# Fitting a minibinder to an acyl carrier protein

The surface this binder covers is a largely helical patch on the acyl carrier protein of Rhizosolenia, where exposed hydrophobic side chains lie among acidic ones. All structures here are computed, and whether a change strengthens, weakens or preserves binding is likewise calculated rather than measured.

The target sequence: MNESEIFEKVKKEICIQLPLNDPSKITRNSDYLNDLGADSLDVIELVMKFEYEFNMEINDRAASKIETVQDTIDYILKFQNKEILY

The starting minibinder, 91 residues long: SEEEELIKFEEELEEAFEALVEFIPKFREAKAEGKYEEVEDDLEELEERIEDLLEEVEANATEETQHIINSLRLFLLALEAVREDVEAALQ

Structure prediction before any mutation:
Amino acid sequence: MNESEIFEKVKKEICIQLPLNDPSKITRNSDYLNDLGADSLDVIELVMKFEYEFNMEINDRAASKIETVQDTIDYILKFQNKEILY
Amino acid sequence: SEEEELIKFEEELEEAFEALVEFIPKFREAKAEGKYEEVEDDLEELEERIEDLLEEVEANATEETQHIINSLRLFLLALEAVREDVEAALQ
Repeated sequence: MNESEIFEKVKKEICIQLPLNDPSKITRNSDYLNDLGADSLDVIELVMKFEYEFNMEINDRAASKIETVQDTIDYILKFQNKEILY
Repeated sequence: SEEEELIKFEEELEEAFEALVEFIPKFREAKAEGKYEEVEDDLEELEERIEDLLEEVEANATEETQHIINSLRLFLLALEAVREDVEAALQ
């Protein structure tokens, strides 16, 4: 799955979890807390949804470092590359 | 056996996840109404349940249980966020 496809799936989950009226306003640089109105629990819930959707693991330390949509995309790409390379 | 213990841990993990998923909307409703007291007992019970399970799995840790440990720690991170909100509201 390429980065653009990952971004579209991530945007879909963000719009389900957060009360956003327009997914087109979500950018890769959007900050969950500051730009998207998430709280810390929202971010962790999103991480759990992404783990299920992408069949991956995001440990608590990694989850704590997620601040932007791009951070989420980067972790998903990193996990997919690890599976492919091994 | 180790296989039976792994199956037990996996079942307990699934049950812990379901409990967390059911708890979160109760917490959000209580937060919106400022009634944190209504969820304090549930929060404490869930914290203790997940902490106890994590301790047991860590005591019997193998490569096969590592994903269980990772998930339980993520659940505790979620509960820590909830606990911080509860603590801030009571001050």

The binder's first and third helices lie across the target's Leu41, Ile44, Val47 and Met48. Helix 1 also reaches the target's Asp39, Asp42 and Glu45, and helix 3 its Glu57 and Asp60. Each variant is built on and compared with the parent sequence, the best design so far.

## Variant 1: E48K+D85K

The pair under evaluation is E48K+D85K, and the resulting binder is predicted to be looser than the parent sequence. The binder's Glu48, on helix 2, has no steady target contact, while its Asp85, on helix 3, sits near the like charge of target Asp39. A lysine there looks sensible, yet the variant has no reliable docked structure, and the old contacts do not explain why.

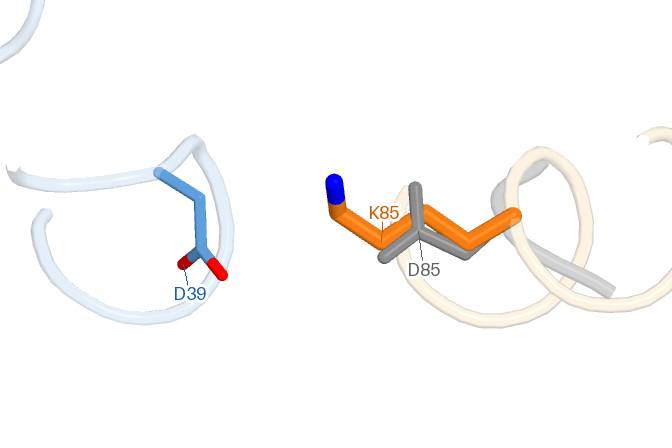
D85K near target Asp39, with the variant laid onto the parent's pose, the old side chain gray, the new one orange and target residues blue. Only one of the repeated predictions is pictured each time, with dashes for its possible hydrogen bonds; the description keeps to bonds found in a majority of the models.

## Variant 2: I24M+R28I

Once I24M+R28I is introduced, the binder is predicted to become much weaker, with no dependable binding mode. In the parent sequence, Ile24 rests against target Leu41 and Glu45, and Arg28 forms salt bridges with target Asp39, Asp42 and Glu45 while touching Leu41. Isoleucine cannot balance that acidic cluster, a likely cost, although the methionine may contribute.

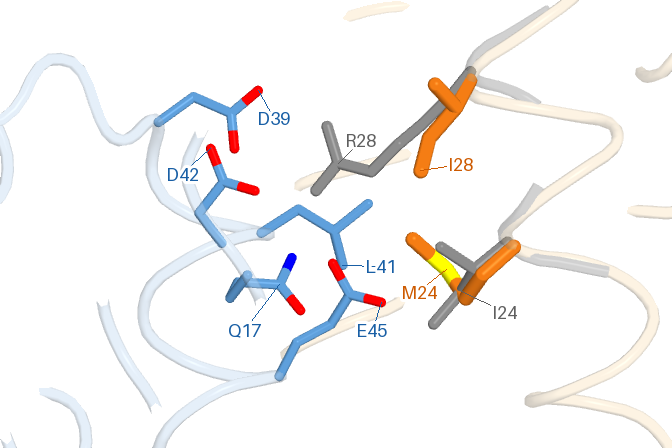
R28I and I24M laid onto the parent's pose, by target Asp39, Leu41, Asp42 and Glu45.

## Variant 3: R28P+L74K

For R28P+L74K, the prediction is strongly unfavorable, and the binder cannot be placed with confidence. Proline removes the Arg28 charge and tends to disrupt a helix. Lysine puts a charge where the binder's Leu74 lies on target Ile44, Val47 and Met48. Either could be enough.

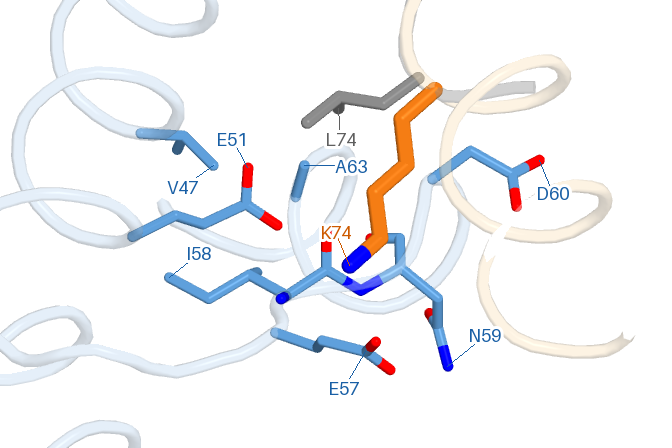
L74K laid onto the parent's pose, near target Val47, Glu51 and Asp60.

## Variant 4: L77E+A81F

L77E+A81F sharply weakens predicted affinity and leaves the docking uncertain. The binder's Leu77 touches target Ile44 and Asp60, so a glutamate would face both a hydrocarbon and a like charge. Its Ala81 fits against target Ser40 and Leu41, where a phenyl ring may lack room.

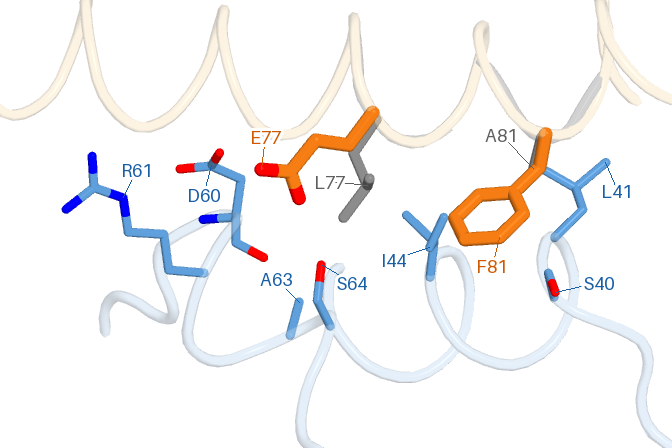
L77E and A81F laid onto the parent's pose, by target Ser40, Leu41, Ile44 and Asp60.

## Variant 5: R49Y+S71R

Here it is R49Y+S71R that is evaluated, and the binder is predicted to be much tighter than the parent sequence. Ser71, on helix 3, makes no lasting target contact, but the long, positive arginine reaches target Glu51 and forms a salt bridge. The binder's Asn70 also gains contact with target Asn59. Position 49, on helix 2, has no steady contact before or after, so the new bridge is the likelier cause, though it is not tested alone. This variant becomes the parent sequence.

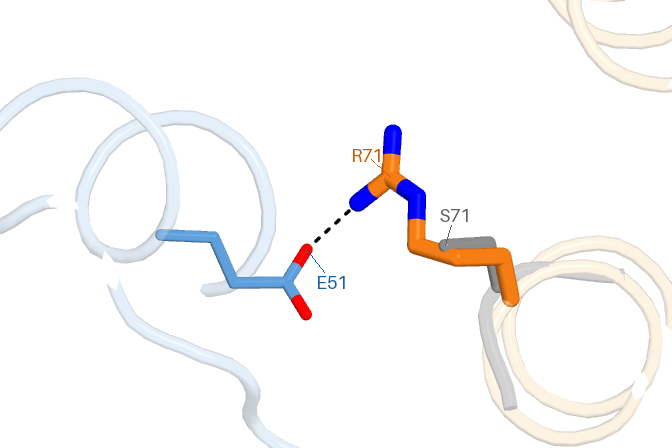
S71R beside target Glu51.

## Variant 6: F75I+A78I

With F75I+A78I in place, modelled binding becomes far weaker and no convincing complex emerges. The binder's Phe75 lies against target Met48, and its Ala78 against Ile44. Both replacements are hydrophobic, so shape is the probable trouble: one loses a broad ring, and the other adds branched bulk at a close contact.

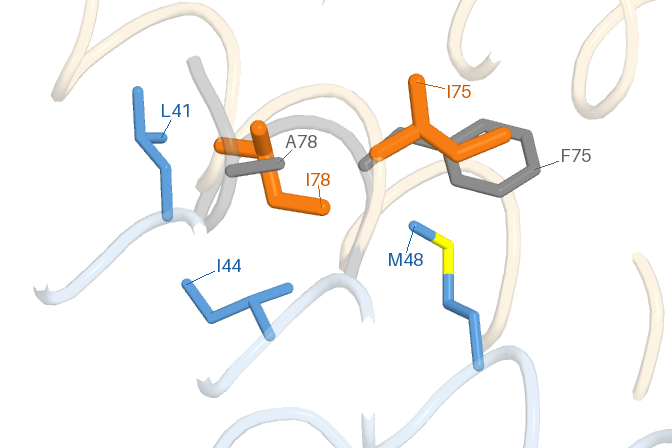
A78I and F75I with target Leu41, Ile44 and Met48.

## Variant 7: R71Y+A78E

Against this target, R71Y+A78E is computed to be highly unfavorable, leaving the binder's position unresolved. Tyrosine cannot keep the salt bridge from Arg71 to target Glu51, and glutamate brings a charge to Ala78's nonpolar contact with target Ile44. Both plausibly hurt.

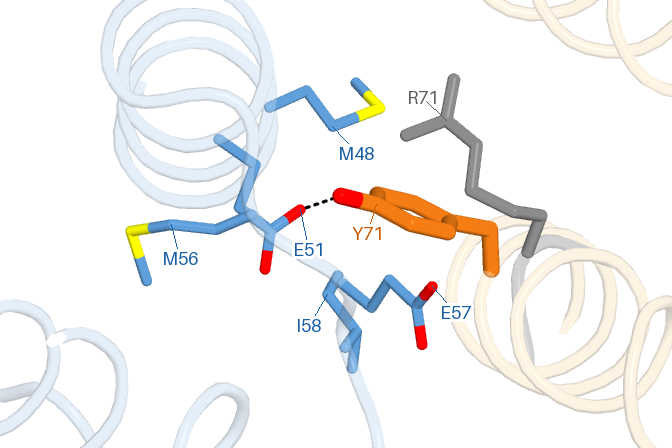
R71Y near target Met48, Glu51 and Glu57.

## Variant 8: L77F+A78I

L77F+A78I greatly lowers expected affinity, and no trustworthy pose is found. The binder's Leu77 and Ala78 both meet target Ile44. Enlarging them together may hold helix 3 off the surface, even though the chemistry stays hydrophobic.

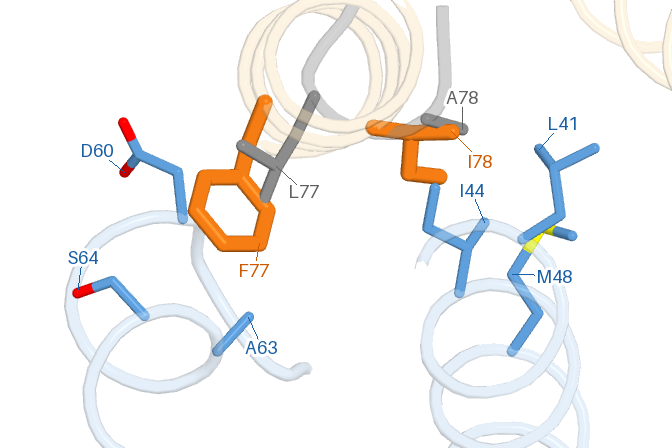
L77F and A78I around target Ile44, with Met48 and Asp60.

## Variant 9: L20R+K31L

The changes tested are L20R+K31L, and the predicted result is a much looser binder. Arg20 still touches target Met48, as the leucine does, but carries a charge to a nonpolar partner. Leu31 loses the lysine's salt bridge with target Asp39, and the binder's Phe27 comes off target Leu41. Helix 1 appears to lose part of its grip.

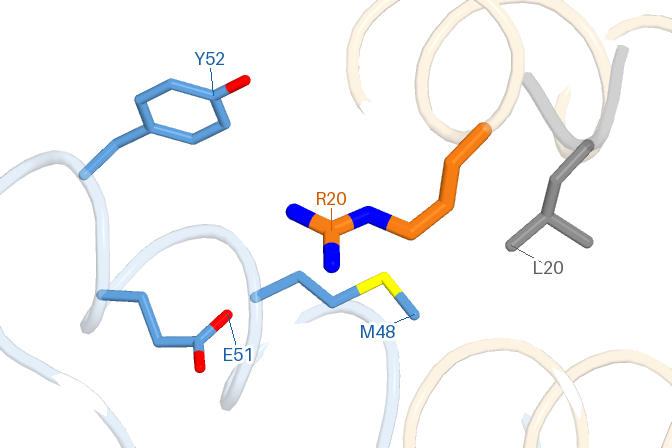
L20R by target Met48, Glu51 and Tyr52.

## Variant 10: R28V+L74V

Once R28V+L74V is made, the binder is expected to be much weaker, and its placement becomes unreliable. Val28 has no charge to offer the target's acidic cluster. Val74 is shorter than leucine and may fall short of target Ile44, Val47 and Met48. Valine is also a poorer helix former than either original residue.

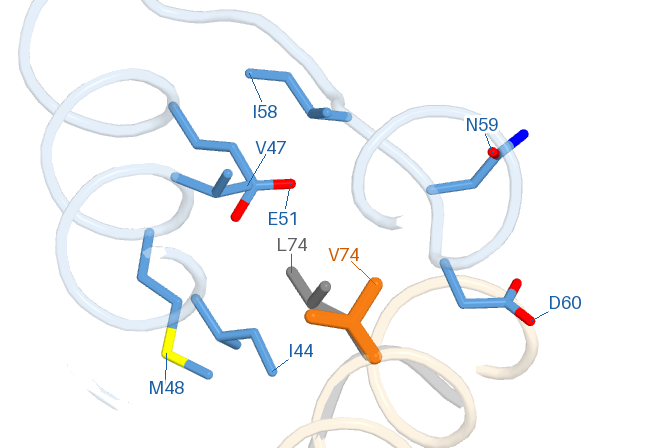
L74V laid onto the parent's pose, by target Ile44, Val47 and Met48.

## Variant 11: F27Y+D85A

The computed verdict on F27Y+D85A is favorable. Tyr27 keeps the aromatic contact that phenylalanine makes with target Leu41. Ala85 has no steady target contact, but it removes a negative charge from beside target Asp39. Relief of that repulsion is plausible, though the tyrosine may share the credit. Lysine at 85 also removed the acid and fared worse alongside E48K, so losing that charge is no guarantee. This variant is carried forward as the parent sequence.

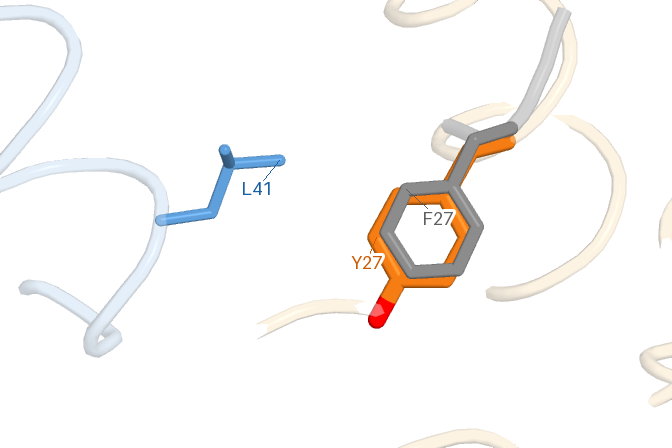
F27Y against target Leu41.

## Variant 12: R28S+A78Y

R28S+A78Y cuts predicted affinity severely, and the binder shifts on the target. Ser28 trades the arginine's salt bridges for a hydrogen bond to target Gln17. Tyr78 leaves target Ile44 for Leu41, Glu45 and Met48, hydrogen bonding to Glu45. The binder's Phe17 gains target Met48, Glu51 and Tyr52, but its Ile24 and Tyr27 lose Leu41, and its Lys31 loses Asp39. The new contacts apparently do not repay the old ones.

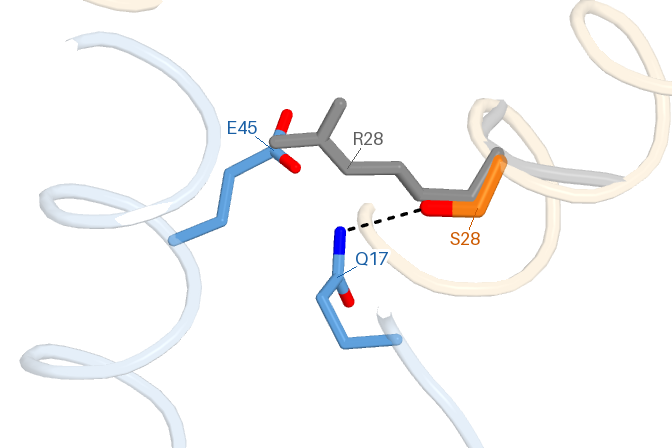
R28S with target Gln17 and Glu45, the old binder laid onto the new pose.

## Variant 13: L20Y+L77W

It is L20Y+L77W that is assessed here, and the binder is modelled as far looser than the parent sequence. Position 20 moves from target Met48 to Leu41. Trp77 keeps target Ile44 but exchanges Asp60 for Ser64, while the binder's Leu74 picks up Asp60. Binder Ile24, Arg28 and Arg73 lose their packing against target Glu45, Leu41 and Asp60, respectively, suggesting that the large rings unsettle both helices.

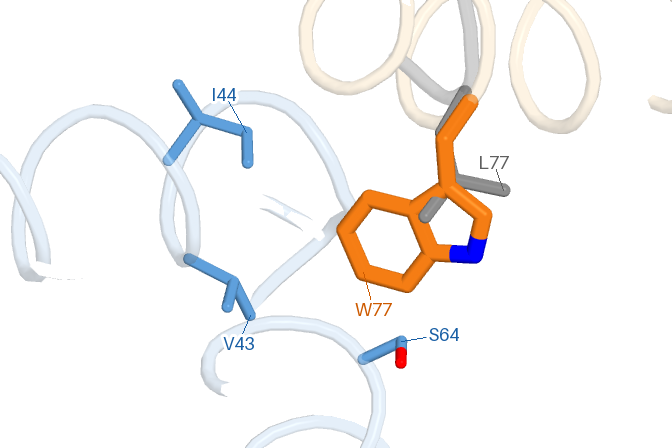
L77W with target Val43, Ile44 and Ser64, the old binder laid onto the new pose.

## Variant 14: F17D+A78G

After F17D+A78G is introduced, predicted binding becomes much weaker. The binder's Phe17 only grazes target Met48, and aspartate loses even that. Gly78, lacking alanine's methyl group, makes just glancing contact with target Leu41 and Ile44. Binder Arg71 gains target Met48, but Arg28 and Ala81 no longer pack against Leu41. Glycine may leave a gap and loosen the helix, while aspartate adds charge near an acidic target.

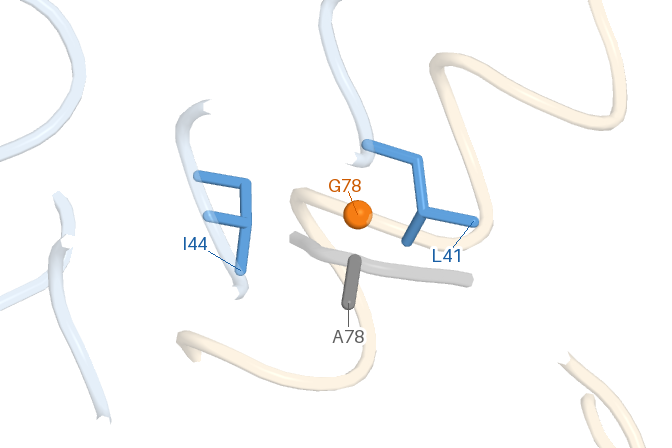
A78G facing target Leu41 and Ile44.

## Variant 15: N70D+R71Y

N70D+R71Y comes out strongly unfavorable in the prediction, with a displaced pose. Asn70 hydrogen bonds to target Glu57, whereas aspartate, probably repelled, merely brushes Ser64. Tyr71 gives up target Glu51, hydrogen bonds to the backbone of Ile58 and Asp60, and lies against Ile58, Ala63 and Ser64. On helix 1, Phe17 gains target Met48 and Ile58, and Leu20 slides from Met48 to Ile44, but Arg28 loses Leu41 and Lys31 loses Asp39. The original polar pairs may help set the binder's register.

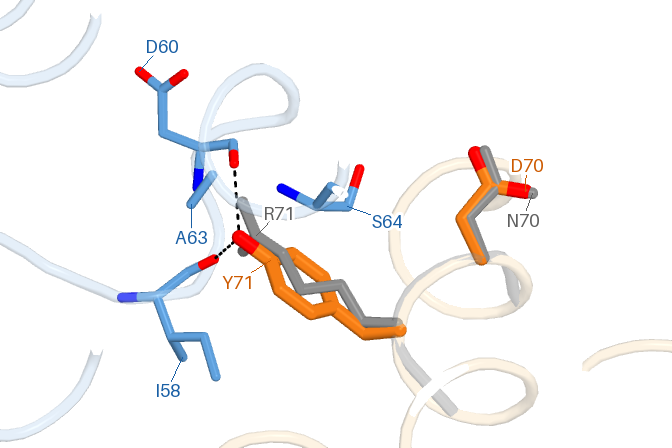
R71Y and N70D by target Ile58, Asp60, Ala63 and Ser64, the old binder laid onto the new pose.

## Variant 16: K31R+N70H

K31R+N70H markedly weakens computed affinity. Arg31 retains the salt bridge to target Asp39, and His70 retains the hydrogen bond to target Glu57, losing only the asparagine's packing against Glu57 and Asn59. The contacts do not account for so large a drop.

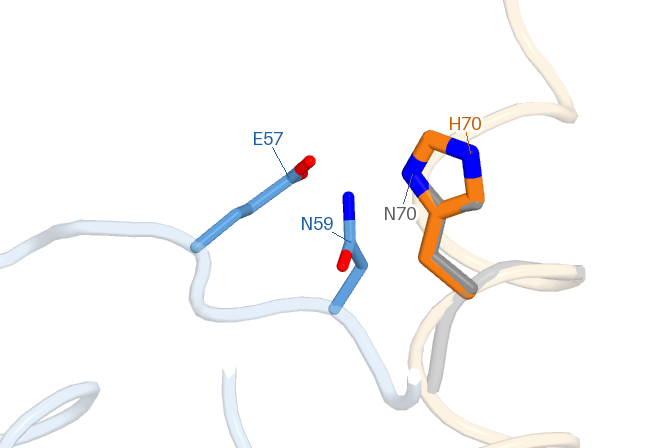
N70H beside target Glu57 and Asn59.

## Variant 17: K31L+R71Y

The combination examined is K31L+R71Y, and it is predicted to give a far looser binder with no well-defined pose. The binder's Lys31 pairs with target Asp39 and its Arg71 with Glu51, on opposite sides of the hydrophobic patch. Neutralizing both presumably releases both edges.

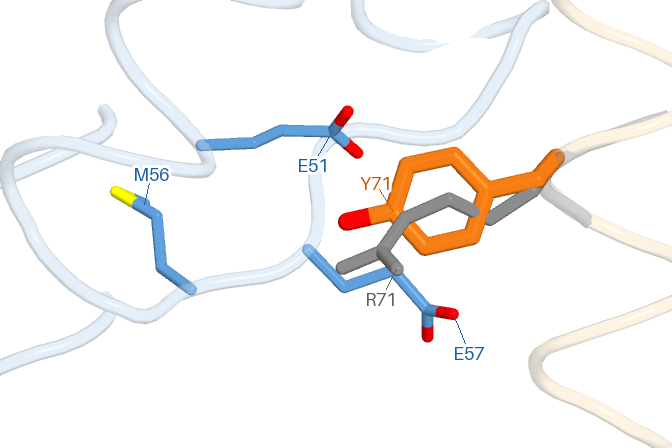
R71Y laid onto the parent's pose, near target Glu51, Met56 and Glu57.

## Variant 18: F17V+A78N

Once F17V+A78N goes in, the binder is predicted to become much weaker, and its orientation is uncertain. Phe17 has only a marginal contact with target Met48, so suspicion falls more on Asn78, which brings a larger, polar group to target Ile44. The pair cannot settle the question.

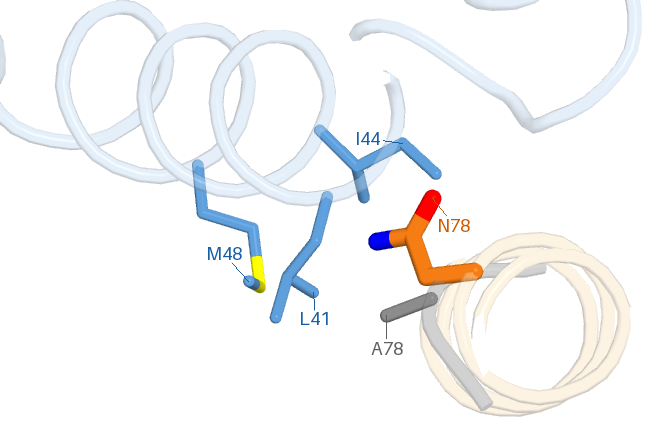
A78N laid onto the parent's pose, by target Leu41, Ile44 and Met48.

## Variant 19: R71W+A78V

For R71W+A78V, the calculation is heavily unfavorable and yields no credible complex. Tryptophan forfeits the Arg71 salt bridge with target Glu51, and valine adds branching where Ala78 meets target Ile44. Lost charge and crowding could both contribute.

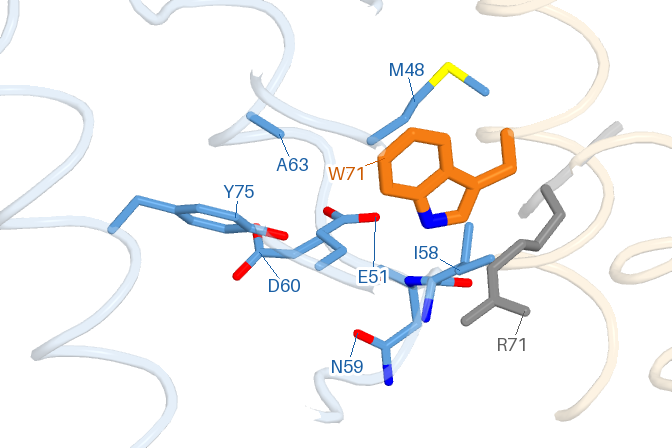
R71W near target Met48, Glu51 and Ile58.

## The resulting design

The best design is variant 11, carrying F27Y+R49Y+S71R+D85A. It is predicted to bind far better than the starting design, and its interface is modelled with confidence.

Its sequence: SEEEELIKFEEELEEAFEALVEFIPKYREAKAEGKYEEVEDDLEELEEYIEDLLEEVEANATEETQHIINRLRLFLLALEAVREAVEAALQ

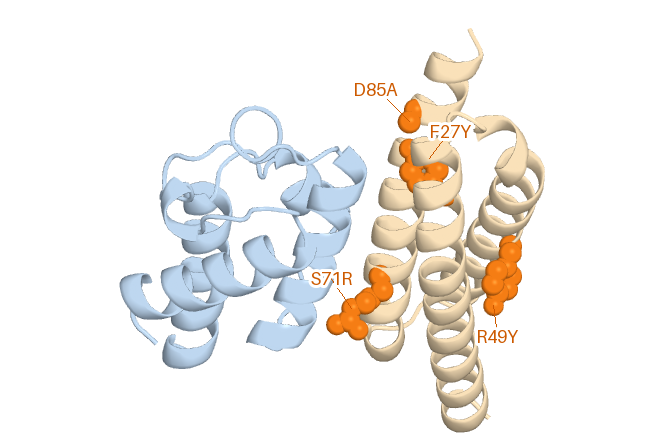
The final complex, with the target pale blue, the binder pale orange and side chains that differ from the start as orange spheres.

## What this target wants

The predictions favor a close-fitting hydrophobic center. On helix 3, the binder's Leu74, Phe75, Leu77, Ala78, Ala81 and Val82 cover target Leu41, Ile44, Val47 and Met48, joined from helix 1 by Leu20, Ile24 and an aromatic ring at 27. Alanine appears to be the size that suits position 78, since variants with larger, smaller or polar residues there all fare much worse.

Around that center, they favor positive side chains facing the target's acids: binder Arg28 at Asp39, Asp42 and Glu45, Lys31 at Asp39, and Arg71 at Glu51. A neutral Asn70 suits target Glu57, and alanine at 85 avoids placing an acid beside target Asp39.

The predictions argue against removing those positive charges, putting charge into the center, or enlarging its side chains. Even swaps that keep the polar contacts, as K31R+N70H does, can be costly. Because every variant pairs two changes, each preference for a single position remains an inference.